User: The target is ribosomal RNA small subunit methyltransferase D from Gammaproteobacteria.

Target sequence: MRIIGGSLRGRKLRFPDCPGLRPTADRVRETLFNWVQADVVGAHCLDAFAGSGALGFEAFSRGADAVTMVEKQPRVAASLRQALTELDDSEVIRIIEQPVEQFLATDPQRYDLVFLDPPFGTDLYTQSLALLATGASLRPGAKIYIECARHADVLTAIPTSWQLLREKTAGQVEYRLFQAP

Starting minibinder: MLEGLTPSQRNRLYSRQVRRILERLKREDPETYERIAQSQEFIDFMLRLAAEGASDEELERRIEEVVRAS

Computed backbone of the complex, before any changes:
Amino acid sequence: MRIIGGSLRGRKLRFPDCPGLRPTADRVRETLFNWVQADVVGAHCLDAFAGSGALGFEAFSRGADAVTMVEKQPRVAASLRQALTELDDSEVIRIIEQPVEQFLATDPQRYDLVFLDPPFGTDLYTQSLALLATGASLRPGAKIYIECARHADVLTAIPTSWQLLREKTAGQVEYRLFQAP
Amino acid sequence: MLEGLTPSQRNRLYSRQVRRILERLKREDPETYERIAQSQEFIDFMLRLAAEGASDEELERRIEEVVRAS
Repeated sequence: MRIIGGSLRGRKLRFPDCPGLRPTADRVRETLFNWVQADVVGAHCLDAFAGSGALGFEAFSRGADAVTMVEKQPRVAASLRQALTELDDSEVIRIIEQPVEQFLATDPQRYDLVFLDPPFGTDLYTQSLALLATGASLRPGAKIYIECARHADVLTAIPTSWQLLREKTAGQVEYRLFQAP
Repeated sequence: MLEGLTPSQRNRLYSRQVRRILERLKREDPETYERIAQSQEFIDFMLRLAAEGASDEELERRIEEVVRAS
């Protein structure tokens, strides 16, 4: 995995070859960070299903003030921690080895920017959206990125109070940016 | 004070400065904010100027110059 922009541009980060682990494509990640390049500067970011860390590490490189990367799989979380030791300073990034719903129940942090890229075809979209909508995890005006399989029925789980800002399809992936009130 | 900080810690301070300016612009002139928010070059330029010691007022003047030129 290669960092596209920011202070770590061109840096290659390793991630494990785990079943079901799907890194966000370079083109999709580039588009996302073009959409949020002003928002990420100094932001408190949540990478709710961190996986390879592609989104969370990119946010760090682009000047996020804090990045929380949540990953429940021990082997994947260990790989994220290894990648973090290869960086200059880890004060910005914290890696949380928990299911996202368990973490959000007790996390006092409020986020400006949330990346929501759970495994395709799971109930995790509905669960996570409900937690974000009803809990205290979002700052006013927070932006939420949602990546899902094409034709996935995710839209009905998105709160009607969130405003759609951006939407794009790339192959079999749909991705969208919303703004919460 | 800055001599005791790592490069990452310094970048964090500059990012906070730039964010403060961008949030003010978003409140006061959202159309301008949306135009400059689309430019990676300008965001990187702002961060570089902050790292070179630019004040908030200097950064705000550069935003005005870019908007006028476009």

Expert: Every structure and outcome here is a prediction, not an experimental result.

User: The first trial changes the binder by S8→P and Q38→F. S8 rests against target D89, and Q38's backbone hydrogen-bonds to target Q37. In which direction does this push binding?

Expert: Sharply downward, by prediction. No reliable bound arrangement emerges, so contacts cannot explain it, though proline may disturb the binder's first helix.

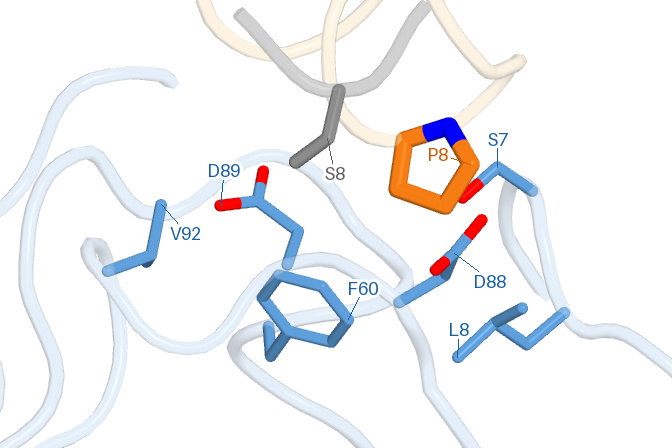
S8→P is shown near target F60 and D89, with the old side chain gray, the new one orange and target residues blue. In every panel, a dashed line is a polar contact in that particular model; the discussion ignores those that don't recur across predictions.

User: S8→R and L47→R replace residues touching target D89 and V41, respectively. What's the effect?

Expert: Negative, and strongly so in the model. R8 forms a salt bridge with target D89 and reaches target F60 and L87, while R47 still meets target V41. These contacts don't account for the loss.

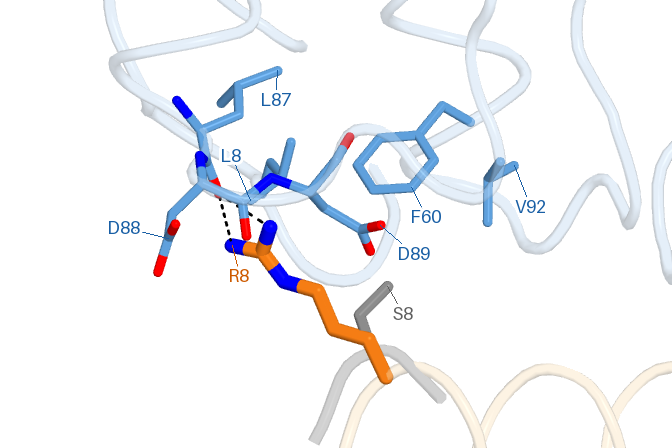
S8→R is shown with target F60, L87 and D89.

User: L47→R, at the contact with target V41, now comes with E60→F, at a position with no lasting target contact. What's the likely effect?

Expert: Likely a gain in predicted binding, so this design becomes the incumbent, the base for further changes. R47 only grazes target V41 and S61 to G63, and binder F60 finds no stable partner. Binder L22 now meets target A38, while binder R19 stops packing against target V41. The helices may settle more favorably, but neither change can be credited alone.

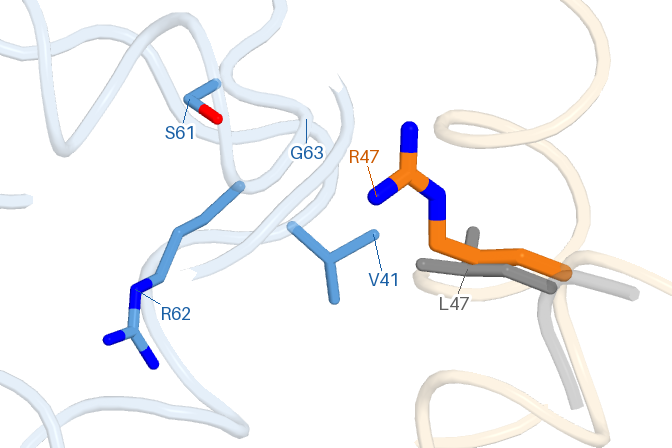
L47→R is shown with target V41, S61, R62 and G63.

User: Which way do N11→F and L22→F push binding? N11 has no stable target contact, and L22 touches target A38.

Expert: Downward, the model says. F11 lies against target S7, R62 and G63, and F22 keeps target A38. But the binder shifts, losing hydrogen bonds from its Q9 to target E91 and its R12 to target D65's backbone. The added bulk may displace these polar contacts.

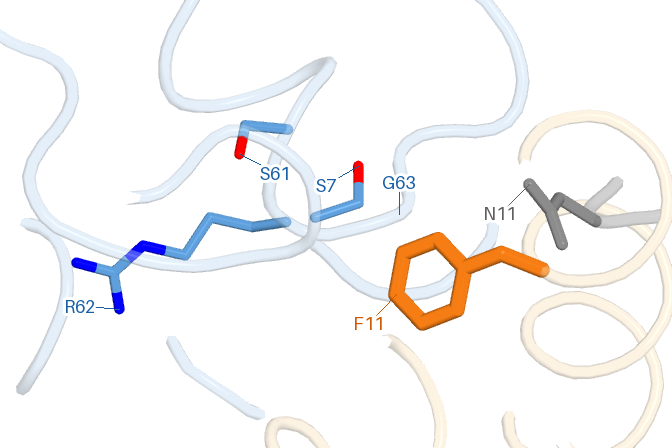
N11→F is shown with target S7, R62 and G63.

User: Next come R19→F and R47→W. R19 hydrogen-bonds to the target backbone at D39 and V41, touches target G42 and A43, and salt-bridges target D112. R47 only skims the surface. The effect?

Expert: Negative, with a large predicted loss. F19 touches target V41 and G42, and W47 meets target G63. A phenyl ring supplies neither arginine's charge nor its hydrogen bonds, which probably contributes. Binder Q9 and R12 also lose hydrogen bonds.

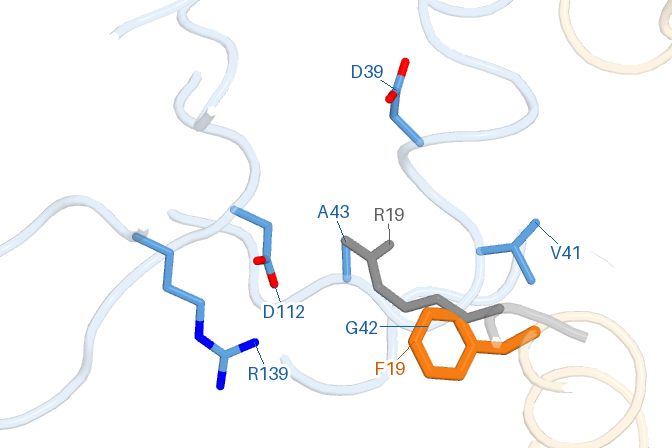
R19→F is shown with target D39, V41, G42 and D112.

User: What's the likely effect of R16→W and Y33→R? R16 salt-bridges target D65, and Y33 leans on target A38.

Expert: A large loss in binding is expected. W16 hydrogen-bonds to target D65 but cannot pair with its charge, and R33 only brushes target A38 and D39. Binder Q9 also leaves target E91. Lost charge pairing and looser packing may both matter.

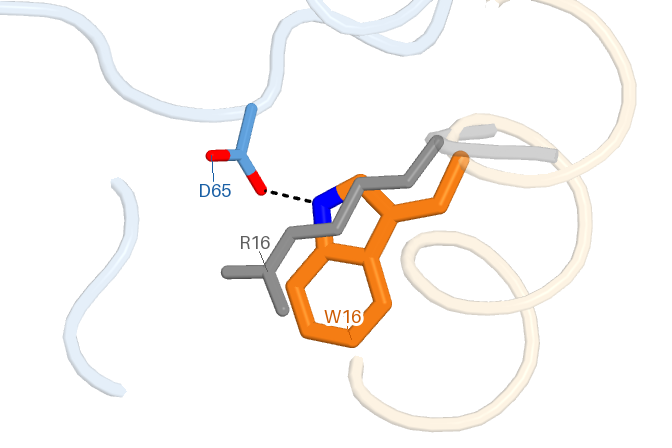
R16→W is shown beside target D65.

User: V18→A and R47→I alter residues near target V41, which V18 packs against and R47 grazes. In which direction does binding move?

Expert: Downward, as modelled. A18 hardly reaches target V41, I47 has no lasting contact, and binder L22 and Y33 come away from target A38. This hydrophobic patch is probably less well covered.

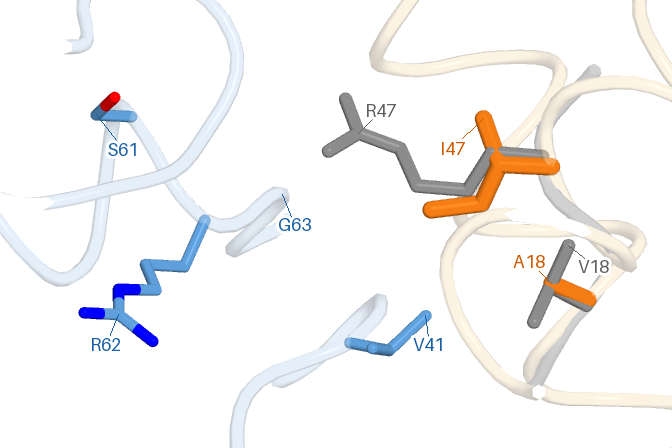
V18→A and R47→I are shown with target V41, R62 and G63.

User: Consider Q9→R and R12→T. Q9 hydrogen-bonds to target E91. R12 salt-bridges target D65 and E91, bonds to D65's backbone and touches target V92. What's the effect?

Expert: Negative, by prediction. R9 salt-bridges target E91, but T12 merely rests against target D65 and V92. The new charge pair, even with added hydrogen bonds from binder T6 and S8, apparently cannot replace R12's network.

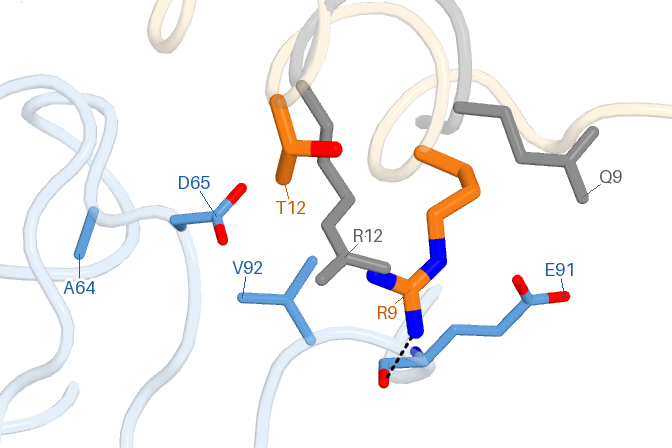
Q9→R and R12→T are shown with target D65, E91 and V92.

User: R12→K alters that same network, and A37→P replaces a residue whose backbone bonds to target Q37. What's the likely effect?

Expert: Likely a large loss in modelled binding. P37 keeps the backbone bond, but K12 touches target D65 and V92 without salt bridges or a hydrogen bond. Binder Q9 and Y33 lose contacts too. Positive charge alone seems insufficient at position 12, and proline may also strain the second helix.

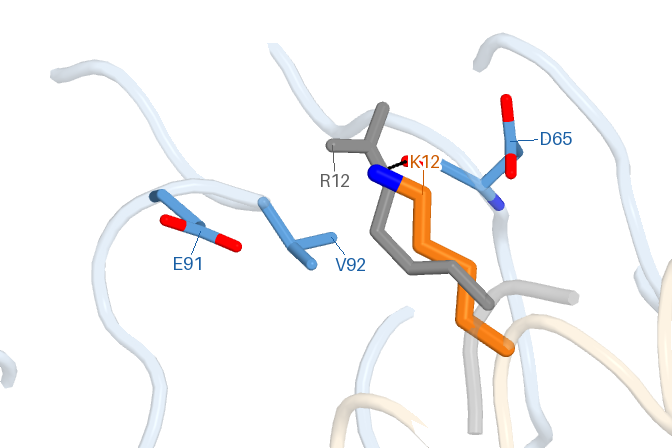
R12→K is shown with target D65, E91 and V92.

User: Which way do V18→I and Q38→R push binding? V18 touches target V41, and Q38's backbone bonds to target Q37.

Expert: Upward in the prediction, and both changes enter the incumbent. Both contacts persist and binder I43 gains target Q37, although binder Q9 and Q40 lose some contacts and R38 sits near the like-charged target R166. Isoleucine may fill the space beside target V41 better, but its share is not isolated.

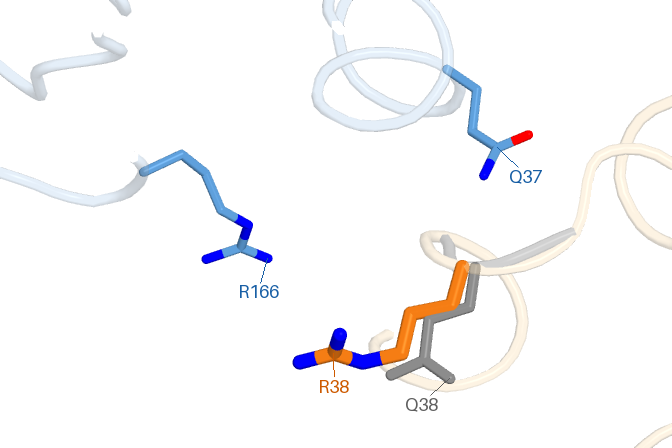
Q38→R is shown with target Q37 and R166.

User: Now R12→K is paired with R38→L. R12 holds target D65 and V92, while R38 bonds through its backbone to target Q37 and lies near target R166. The effect?

Expert: Negative, as computed. K12 keeps only packing against target D65, and L38 scarcely meets target Q37. Any relief from charge repulsion seems outweighed by the lost polar contacts.

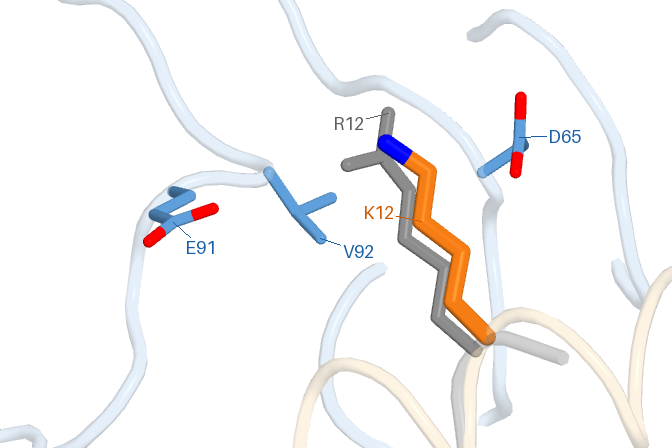
R12→K is shown near target D65, E91 and V92.

User: What's the likely effect of L22→F with F42→K? L22 touches target A38, and F42 has no persistent target contact.

Expert: A gain in binding is predicted, making this the incumbent. F22 spans target A38 and V41, while K42 stays off the interface. Binder Q40 trades its backbone bond to target Q37 for packing. The ring plausibly covers the hydrophobic patch better, but L22→F also appears in a losing pair with N11→F, so context or F42→K may matter.

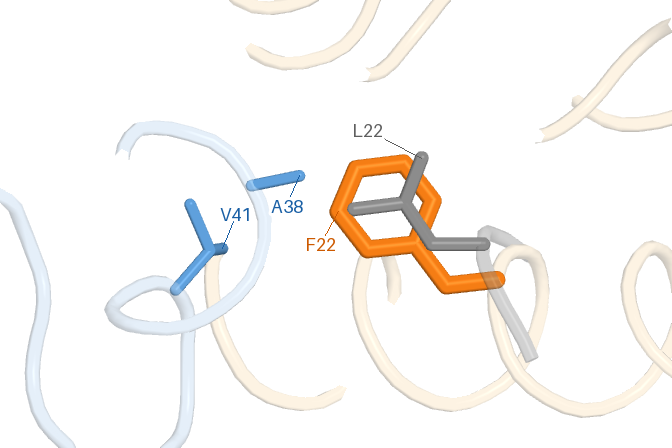
L22→F is shown with target A38 and V41.

User: R16→K and S39→A replace a salt-bridge partner of target D65 and a loop residue that brushes target Q37. In which direction does binding go?

Expert: Downward, the model predicts. A39 still brushes target Q37, but K16 touches target D65 without a salt bridge, and binder R12 loses its bond to that residue's backbone. Arginine's broad, forked tip probably suits this aspartate better than lysine's single amine.

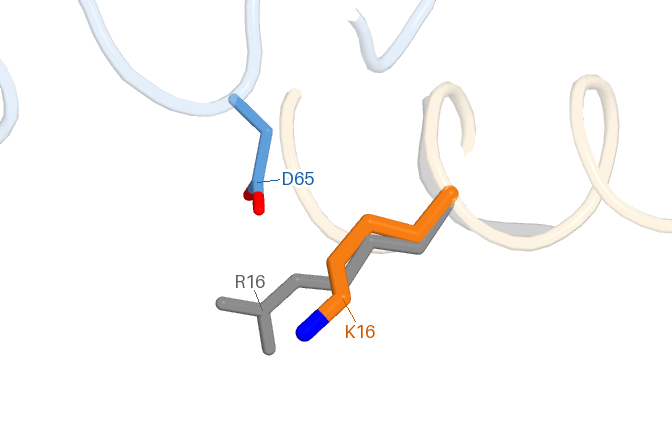
R16→K is shown beside target D65.

User: Take S8→F and R12→N. S8 touches target D89, and R12 engages target D65, E91 and V92. What's the effect?

Expert: Negative, in the model. F8 spreads over target S7, L8, F60 and D89, while N12 reaches only target G63. The extra packing apparently fails to make up for the missing salt bridges.

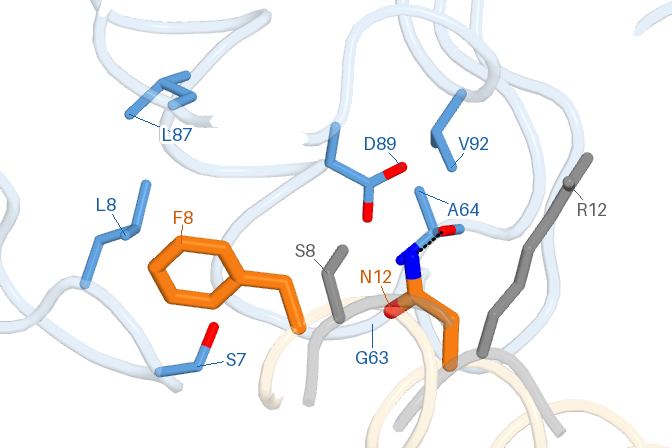
S8→F and R12→N are shown with target S7, L8, G63 and D89.

User: What's the likely effect of T6→S and F60→A? T6 lightly touches target D89, and binder F60 has no stable target partner.

Expert: Likely no real change in predicted binding, so the incumbent stays. S6 hydrogen-bonds to target D89, and A60 remains off the interface. A bond from a loop may add little when water competes for it, and position 60 does not seem to need a ring.

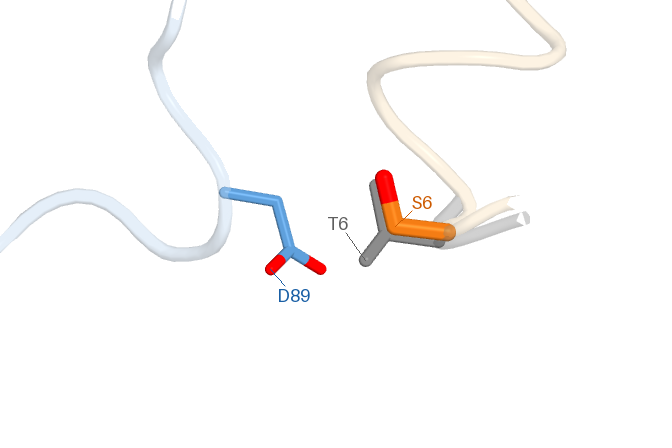
T6→S is shown beside target D89.

User: Which way do A37→L and R47→Y push binding? A37's backbone bonds to target Q37, and R47 skims target V41, R62 and G63.

Expert: Steeply downward, by prediction. L37 keeps its bond and adds target A38, while Y47 rests on target V41. However, binder R12 gives up its salt bridge and hydrogen bond to target D65 and pairs with target D89, and binder R38 loses its backbone bond. The new side chains may nudge the binder out of register.

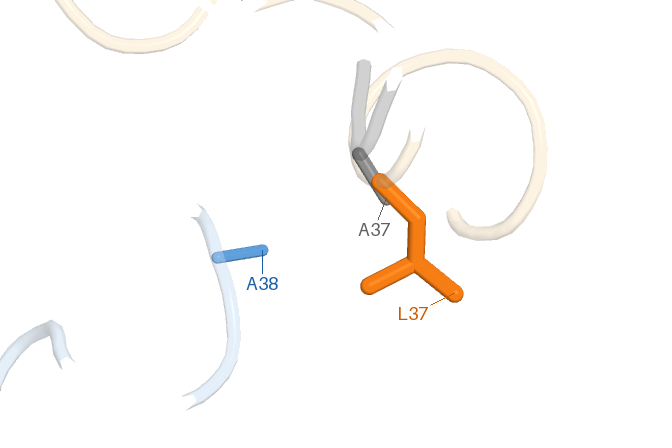
A37→L is shown beside target A38.

User: Which design is best overall?

Expert: The incumbent carrying V18→I, L22→F, Q38→R, F42→K, L47→R and E60→F. It is predicted to bind far better than the start, with a confidently modelled interface.

Its sequence is: MLEGLTPSQRNRLYSRQIRRIFERLKREDPETYERIARSQEKIDFMRRLAAEGASDEELFRRIEEVVRAS

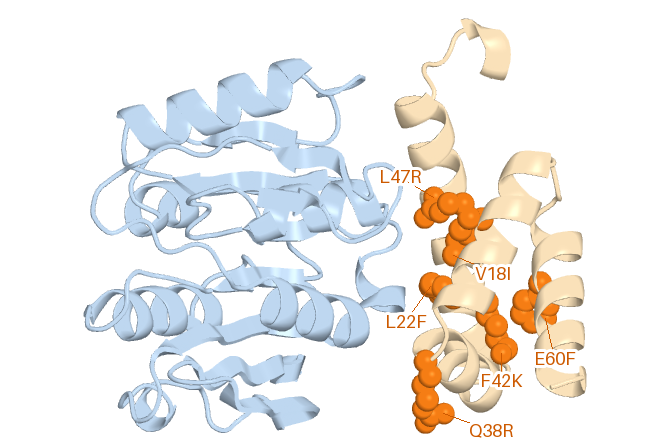
The final complex shows the target in pale blue and the binder in pale orange, with side chains that differ from the start as orange spheres.

User: What does this target want from a binder?

Expert: The predictions favor three arginines along the binder's first helix, facing acidic target loops. R12 pairs with target D65 and E91, R16 with target D65, and R19 with target D112, while also bonding to the target backbone at D39 and V41. Around them, the favored design keeps a small S8 against target D89, and polar Q9 and S15 hydrogen-bonding to target E91 and G63, respectively.

They also favor hydrophobic cover for target A38 and V41, supplied by binder I18, F22 and I43, with the backbone at binder positions 37 and 38 bonding to target Q37. Arginine is retained at binder position 47 despite its light contact.

Because the changes come in pairs, lessons about single positions are inferences. Still, the predictions argue against replacing binder R12, R16 or R19, even with lysine at 12 or 16. They also discourage shrinking position 18, placing proline or bulky residues at 8 or 37, swapping R47 for a hydrophobic residue, and adding packing at the expense of the bonds to target D65.